The binder covers a patch of short strands and loops on secreted Ly-6/uPAR domain-containing protein 2 from foxes (Vulpes). One stretch of this surface offers a lysine, a phenylalanine and glycines with accessible backbone. Beside it runs a largely hydrophobic loop, interrupted by an aspartate.

Target sequence: MRLLLGLLLAAALSLEPARALSCHQCKGFGGCLHPSTCPWGSNYCVSIATRVPFSVIDMPLVTKSCYSGCPDIATLGLGPHVSIVCCQFSLCNTD

Starting design, a helical minibinder of 86 residues: SLRREVRRMRRMIRRYLRRFRRRLRHGPAHEVREEIEEEFMEEVVEFMEEIKEEYSEEEVREFRARVRRPIRRFFAEIARIVQAAQ

This is the structural model for those sequences.
């Protein structure tokens, strides 16, 4: 009886609901920060920096979002002017 | 003249800063930033196309050099204001 109750309590504690990942989700020239809860199933925070082809603006457009998996530049068909940084902890896609 | 065009760009920057501050009173800062930066960029692209049509390649290069810093300051100021609001 006592051993069974202990096992049930341990199992109940291990069944805590997984929390949704939080990432920065925003777009801004030069960077942005905006904490947001991701859709269920996201497992990466991502920052995509695109160099705009206009010479007048010498700073990247930064897009931050949630992703399932880390996107690949080659698969997305993006040019060499794009950089992608992925990480797997809440709000880790800073700056 | 090129000087007149630089003044016109600086007036546009001031106009967008006022528009940004006005809209901040009525919406979330990060959303207002995205809207304003998109609208500003559309107008900058149109501005540059006009300059390319009316001025020599050398003059276009000089214009870009003269407006680069004011444009960078515009984006930096918007980012600073949004950060402070969060």

The binder meets the target mainly through its second and third helices. Each round applies several mutations to the binder that is the current lead, initially the starting design, and compares the two. Structures and outcomes alike are computed, so every verdict on binding is a prediction from a modelled interface, not a measurement.

What do H30F, E37S, R64A and V67Y do together?

Prediction: They are expected to impair binding severely. In the lead, H30 and E37 on helix 2 hydrogen-bond to target H34 and the target F29 backbone. On helix 3, R64 bonds to target S55, while V67 only grazes target V56. The variant has no reliable modelled placement, perhaps because several polar anchors change at once.

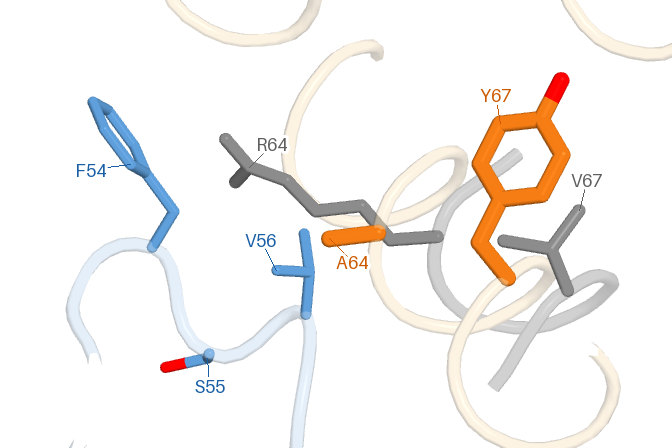
R64A and V67Y near target F54, S55 and V56, with old side chains gray, new ones orange and target residues blue. Throughout, dashed lines are the polar contacts of just the one model drawn; the text follows the consensus of the predictions, so the two can differ.

How does the binder fare with R33V, M41F, R64M and Q86L?

Prediction: Predicted binding is sharply reduced. R33 normally bonds to the backbone of target F29 and G31, R64 to target S55, and the terminal Q86 to the backbone of target L33. Their hydrophobic replacements have no hydrogen-bonding side chains. Phenylalanine also stiffens position 41, where methionine fits against target F29, F54 and I57. No dependable pose emerges to separate these effects.

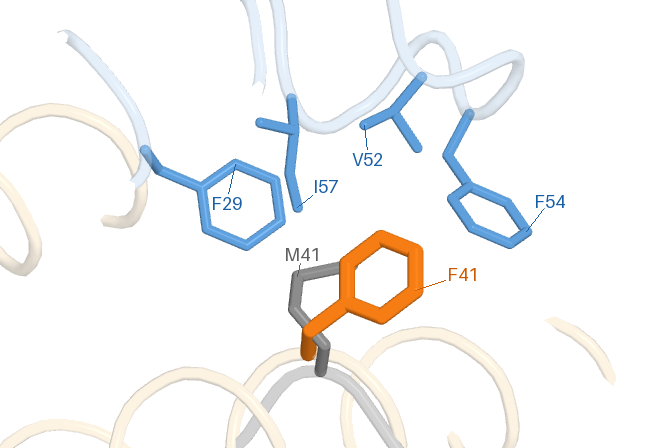
M41F, laid onto the lead's pose, near target F29, F54 and I57.

What about R33Q, V45Q, I78V and V82A?

Prediction: Predicted binding is essentially unchanged, and the lead stays. Q33 keeps the bond to the target G31 backbone but gives up arginine's contacts with target G28 and F29. Binder E34 trades its backbone bond to target K27 for a salt bridge. The other mutated positions have little contact before or after.

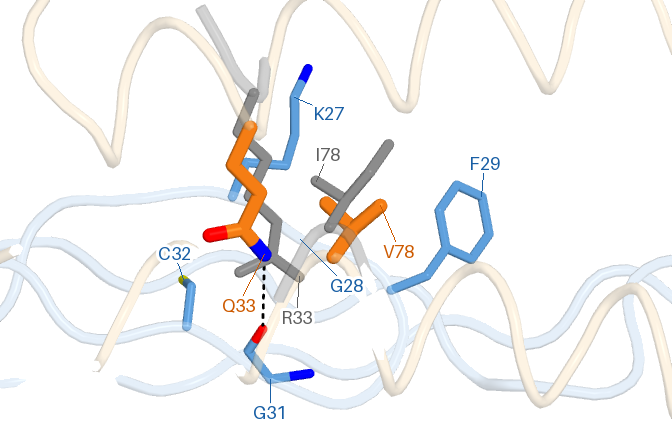
R33Q and I78V, with target K27, G28, F29, G31 and C32.

Where do H30Y, V45L, R68M and Q86Y leave the design?

Prediction: It comes out behind in the prediction. Y30 still rests against target H34 but loses histidine's hydrogen bond, while Y86 preserves the bond to the target L33 backbone. L45 and M68 offer almost no contact. Elsewhere, binder R33 leaves target G28, and R72 loses its bond to the target D58 backbone. These small losses may add up.

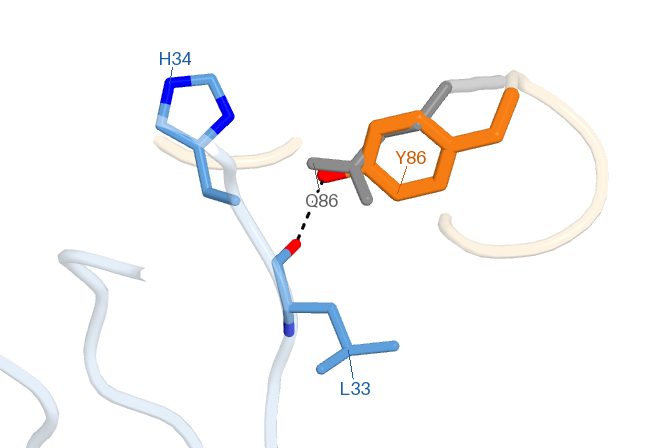
Q86Y beside target L33 and H34.

What happens with E34W, E37Y, R68L and I71W?

Prediction: The predicted effect is strongly negative. In the lead, E34 and E37 bond to the backbone of target K27 and F29, I71 sits against target V56, and R68 is peripheral. The variant cannot be placed with confidence. Aromatic rings may be too bulky where the glutamates approach the target's main chain.

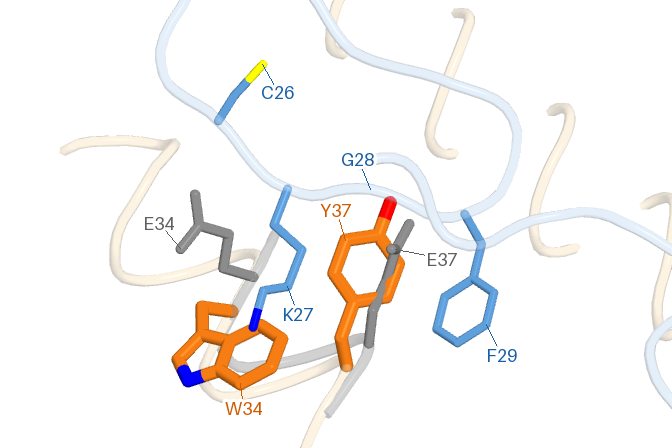
E34W and E37Y, overlaid on the lead's pose, by target K27, G28 and F29.

And with E34A, E37W and R68Q?

Prediction: This set is also predicted to impair binding heavily, with no trustworthy pose. The same glutamates are replaced, though residue 34 now shrinks and I71 stays. That suggests the missing carboxylates, which readily accept hydrogen bonds from backbone NH groups, matter alongside any crowding.

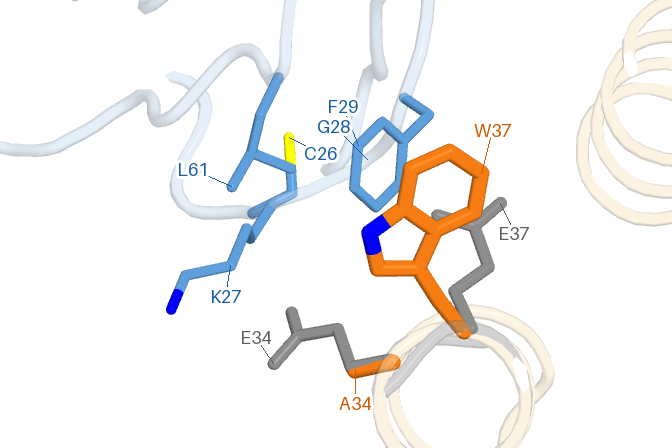
E37W and E34A, overlaid on the lead's pose, near target K27, G28 and F29.

How do R33Q, I71V and F75A compare with the lead?

Prediction: Predicted binding is reduced. F75 spans target F29, I57 and M59, but alanine reaches only M59. V71 shifts from target V56 to I57, and Q33 merely brushes the target. Since R33Q was tolerated earlier, the thinner hydrophobic packing from helix 3 is the likelier cause.

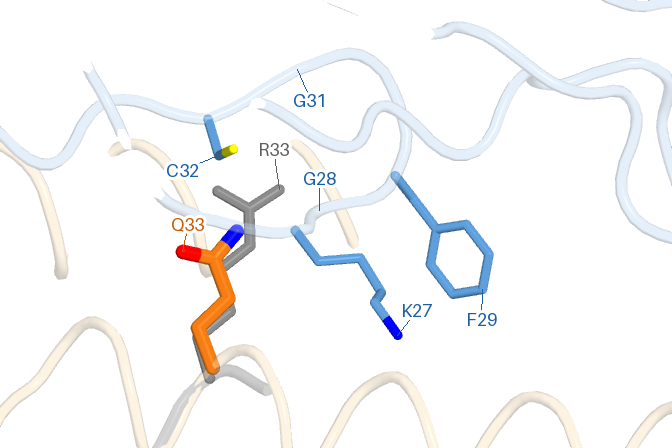
R33Q with target K27, G28, F29, G31 and C32.

What is the effect of M48F, I71R and R72Y?

Prediction: The predicted effect is negative. F48 loses methionine's contact with target V56. R71 lies against target V56 and I57, bringing a charge to hydrophobic surface. Y72 packs against target I57 and M59 but lacks arginine's bond to the target D58 backbone. Touching more residues apparently does not make up for poorer chemistry.

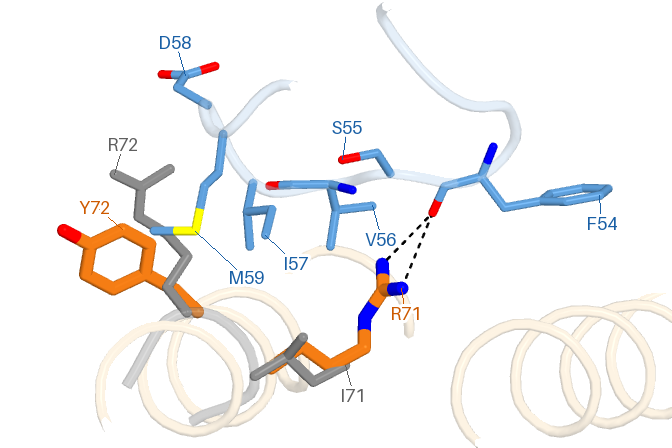
I71R and R72Y along the target loop from F54 to M59.

What follows from E34N, E37I and Q83A?

Prediction: The variant falls far behind in the prediction and has no convincing pose. Q83 only skims target L33, so suspicion falls on the glutamates that bond to the target K27 and F29 backbone. Asparagine is shorter and uncharged, and isoleucine's side chain cannot hydrogen-bond.

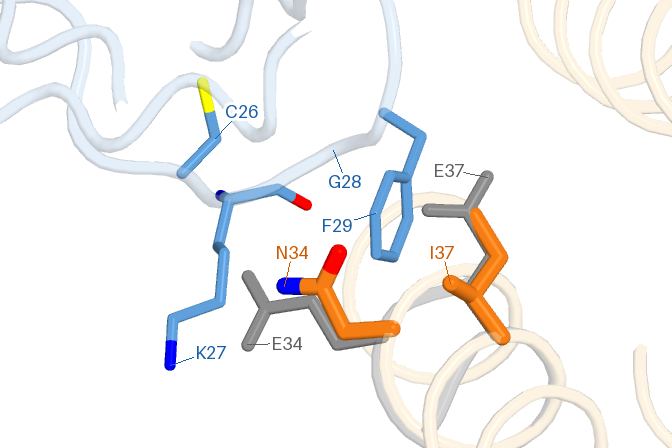
E34N and E37I, laid onto the lead's pose, beside target K27, G28 and F29.

How does the interface respond to M48R, R72K and Q83M?

Prediction: Predicted binding stays about level, so the lead is retained. R48 keeps the contact with target V56 and adds packing and a backbone bond at target F54. K72 still lies against target M59 but drops the bond to target D58, and M83 makes no lasting contact. Gains and losses may cancel.

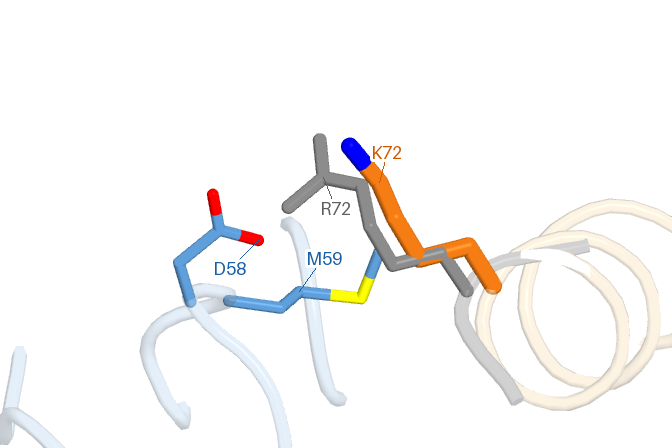
R72K next to target D58 and M59.

What do E37D, R64K and A65R bring?

Prediction: The predicted effect is neutral, and none is carried forward. Though shorter than glutamate, D37 keeps both the backbone bond and the packing at target F29. K64 loses arginine's hold on target S55 and V56, R65 stays clear of the target, and binder R68 and R72 gain contact with target I57. Position 37 seems to accept either acid.

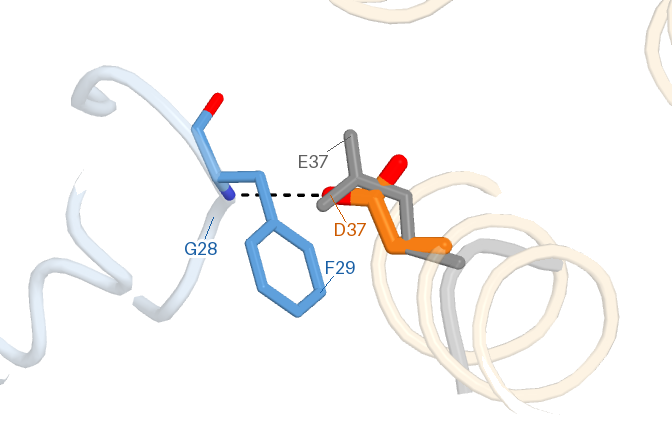
E37D beside target G28 and F29.

How do R33S, M48F and R72F fare?

Prediction: They are predicted to impair binding. Serine is apparently too short to reach the target stretch from G28 to G31 that R33 holds. F48 keeps contact with target V56 this time. F72, like tyrosine before it, packs against target I57 and M59 without bonding to the D58 backbone.

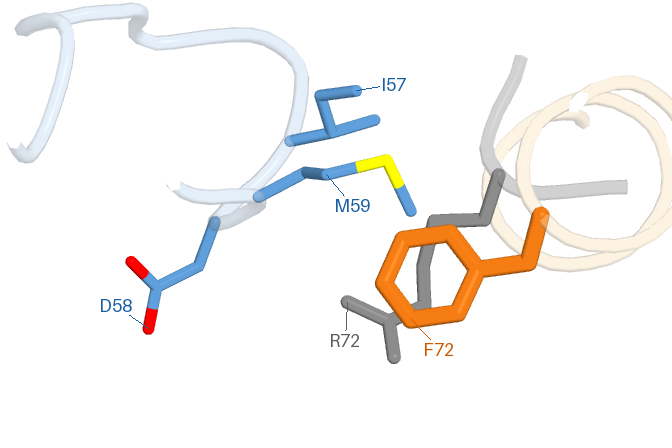
R72F with target I57, D58 and M59.

What comes of H30L, E37P and I71P?

Prediction: Predicted binding drops steeply, and the complex has no well-defined pose. The side chains that bond to target H34 and F29 are gone, as is the isoleucine against target V56. Proline also lacks the backbone NH that a helix needs, so both contact helices may be distorted.

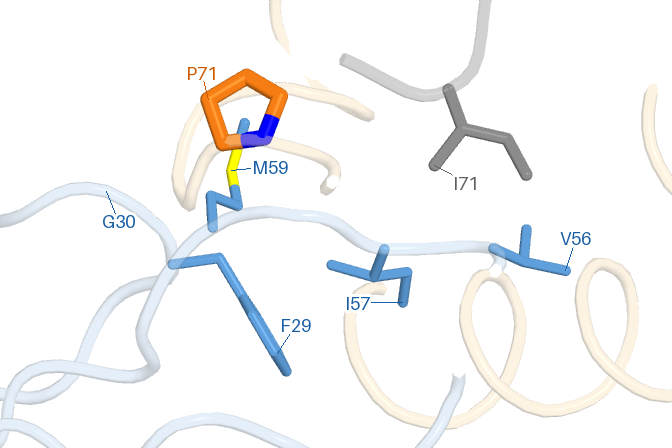
I71P, overlaid on the lead's pose, near target F29, V56, I57 and M59.

Where do H30S, E34W, M48V and F75V land?

Prediction: They land far behind in the prediction. S30 loses target H34, and W34 leans on target K27 without glutamate's backbone bond. V48 still meets target V56, while V75 retains target F29 and M59 but misses I57. New contacts elsewhere, including binder V44 with target V56, do not appear to compensate.

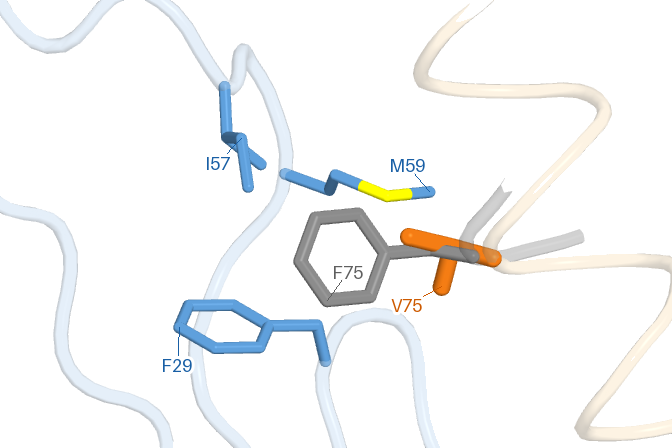
F75V facing target F29, I57 and M59.

What about H30A, E34K, M41E and R64K?

Prediction: The predicted effect is large and negative, with no reliable pose. A30 removes the side chain that bonds to target H34, K34 puts a positive charge by target K27, and E41 brings an acid to the hydrophobic target F29, F54 and I57. Any of these could contribute. R64K, tolerated earlier, is a less likely cause.

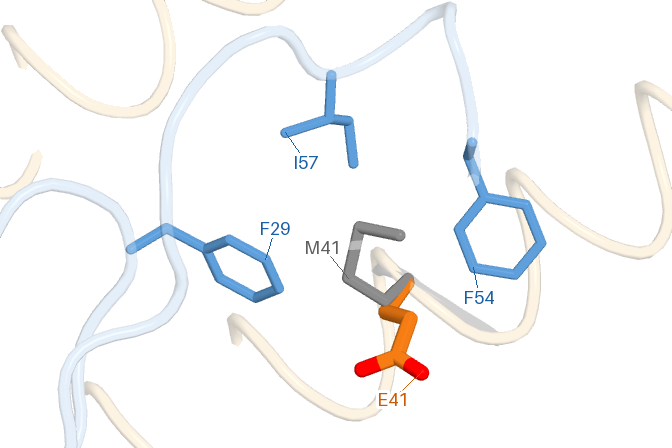
M41E, laid onto the lead's pose, near target F29, F54 and I57.

What happens with E37D, A76L and Q83R?

Prediction: The combination is predicted to improve binding and becomes the current lead. D37 again preserves the contacts with target F29. L76 reaches target M59, which alanine did not, and R83 forms a salt bridge with target D95. Binder R68 now packs against target D58, while R72 loses its backbone bond there. E37D appeared in a neutral round, so the new contacts from helix 3 are the likelier source of the gain, though neither is tested alone.

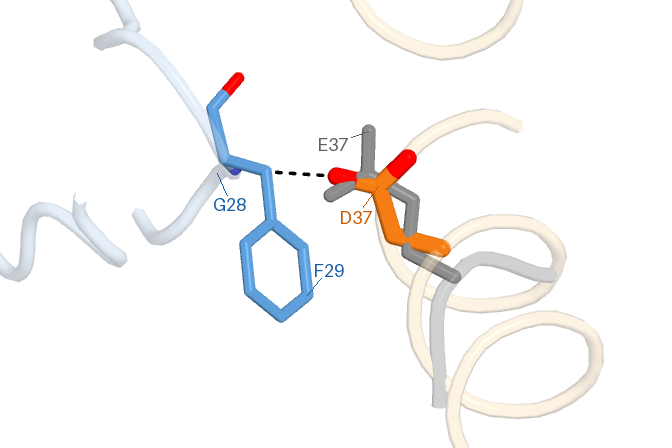
E37D with target G28 and F29.

How do V32A, R33Q and E77R compare with this lead?

Prediction: Predicted binding is about the same, so the lead stands. Positions 32 and 77 make no lasting target contact with either side chain. Q33 again keeps only the bond to the target G31 backbone, and binder E34 loses its backbone bond to target K27. Glutamine seems a workable substitute with no evident advantage.

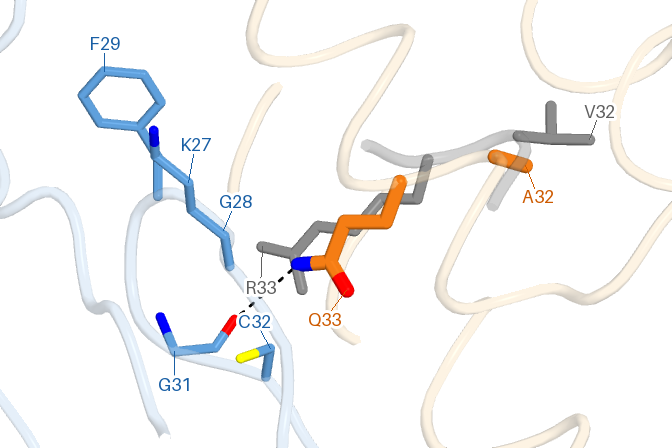
R33Q and V32A, with target K27, G28, F29, G31 and C32.

What do E34K, M41Y, I71L and R72Q do?

Prediction: Predicted binding is reduced. K34 loses contact with target K27, plausibly through charge repulsion. Q72 bonds to the target D58 backbone but cannot make the salt bridge that R72 forms in this lead. Y41 still meets target F29 and I57, and L71 still meets target V56, so the charge changes are the more visible explanation.

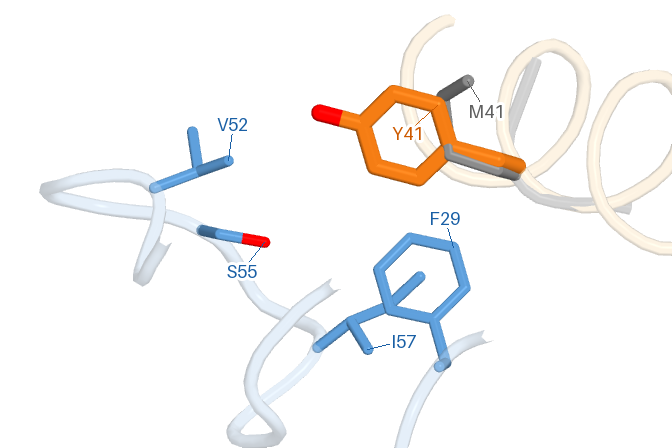
M41Y near target F29, V52, S55 and I57.

What is the result of R21L, V45E, R69L and V82A?

Prediction: The variant comes out ahead in the prediction and takes over as the current lead. None of these positions, including 21 on helix 1, steadily touches the target before or after, and binder R83 loses its salt bridge with target D95. The contacts do not explain the gain.

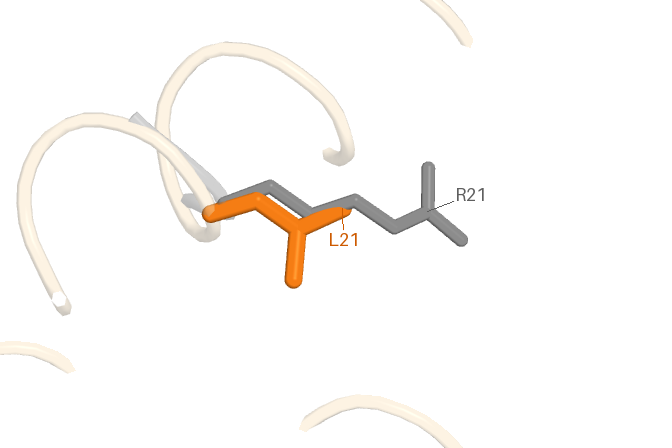
R21L, with no target residue close enough to be drawn.

This last lead is the best design overall and is predicted to bind better than the start, with a confidently modelled interface. It carries R21L, E37D, V45E, R69L, A76L, V82A and Q83R.

Final design: SLRREVRRMRRMIRRYLRRFLRRLRHGPAHEVREEIDEEFMEEVEEFMEEIKEEYSEEEVREFRARVRLPIRRFFLEIARIARAAQ

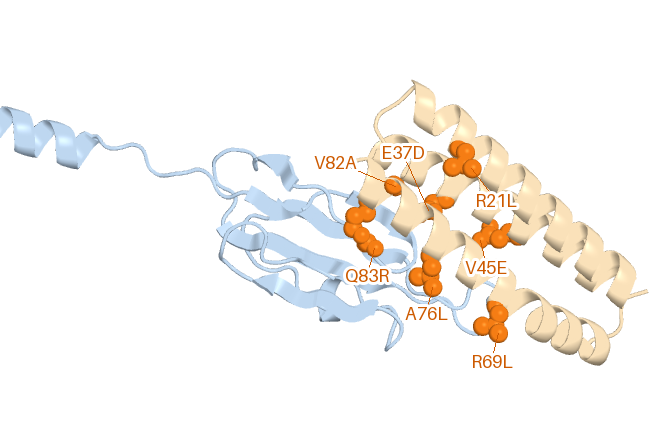
The final complex, with the target pale blue, the binder pale orange and side chains that differ from the start as orange spheres.

The predictions favor polar anchors on helix 2, although mutations always came in groups and individual roles remain inferences. Keep an acid at binder position 37 for the target F29 backbone, glutamate at 34 for target K27, and histidine at 30 for target H34. Position 33 suits arginine, or glutamine, which can still reach the target G31 backbone.

Next to these anchors, the models favor hydrophobic cover: binder M41 and F75 over target F29 and I57, I71 against target V56, and F75 and L76 against target M59. Long, flexible side chains suit the rim, with methionine or arginine at 48 by target V56 and arginines at 68 and 72 by target D58. Binder R83 and Q86 finish the interface at target L33 and H34.

The changes to avoid are those that recur or stand out in designs with weaker predicted binding: removing the acids at 34 and 37, shrinking F75, placing charges at 41 or 71, putting aromatic rings at 48 or 72, and introducing proline into the contact helices.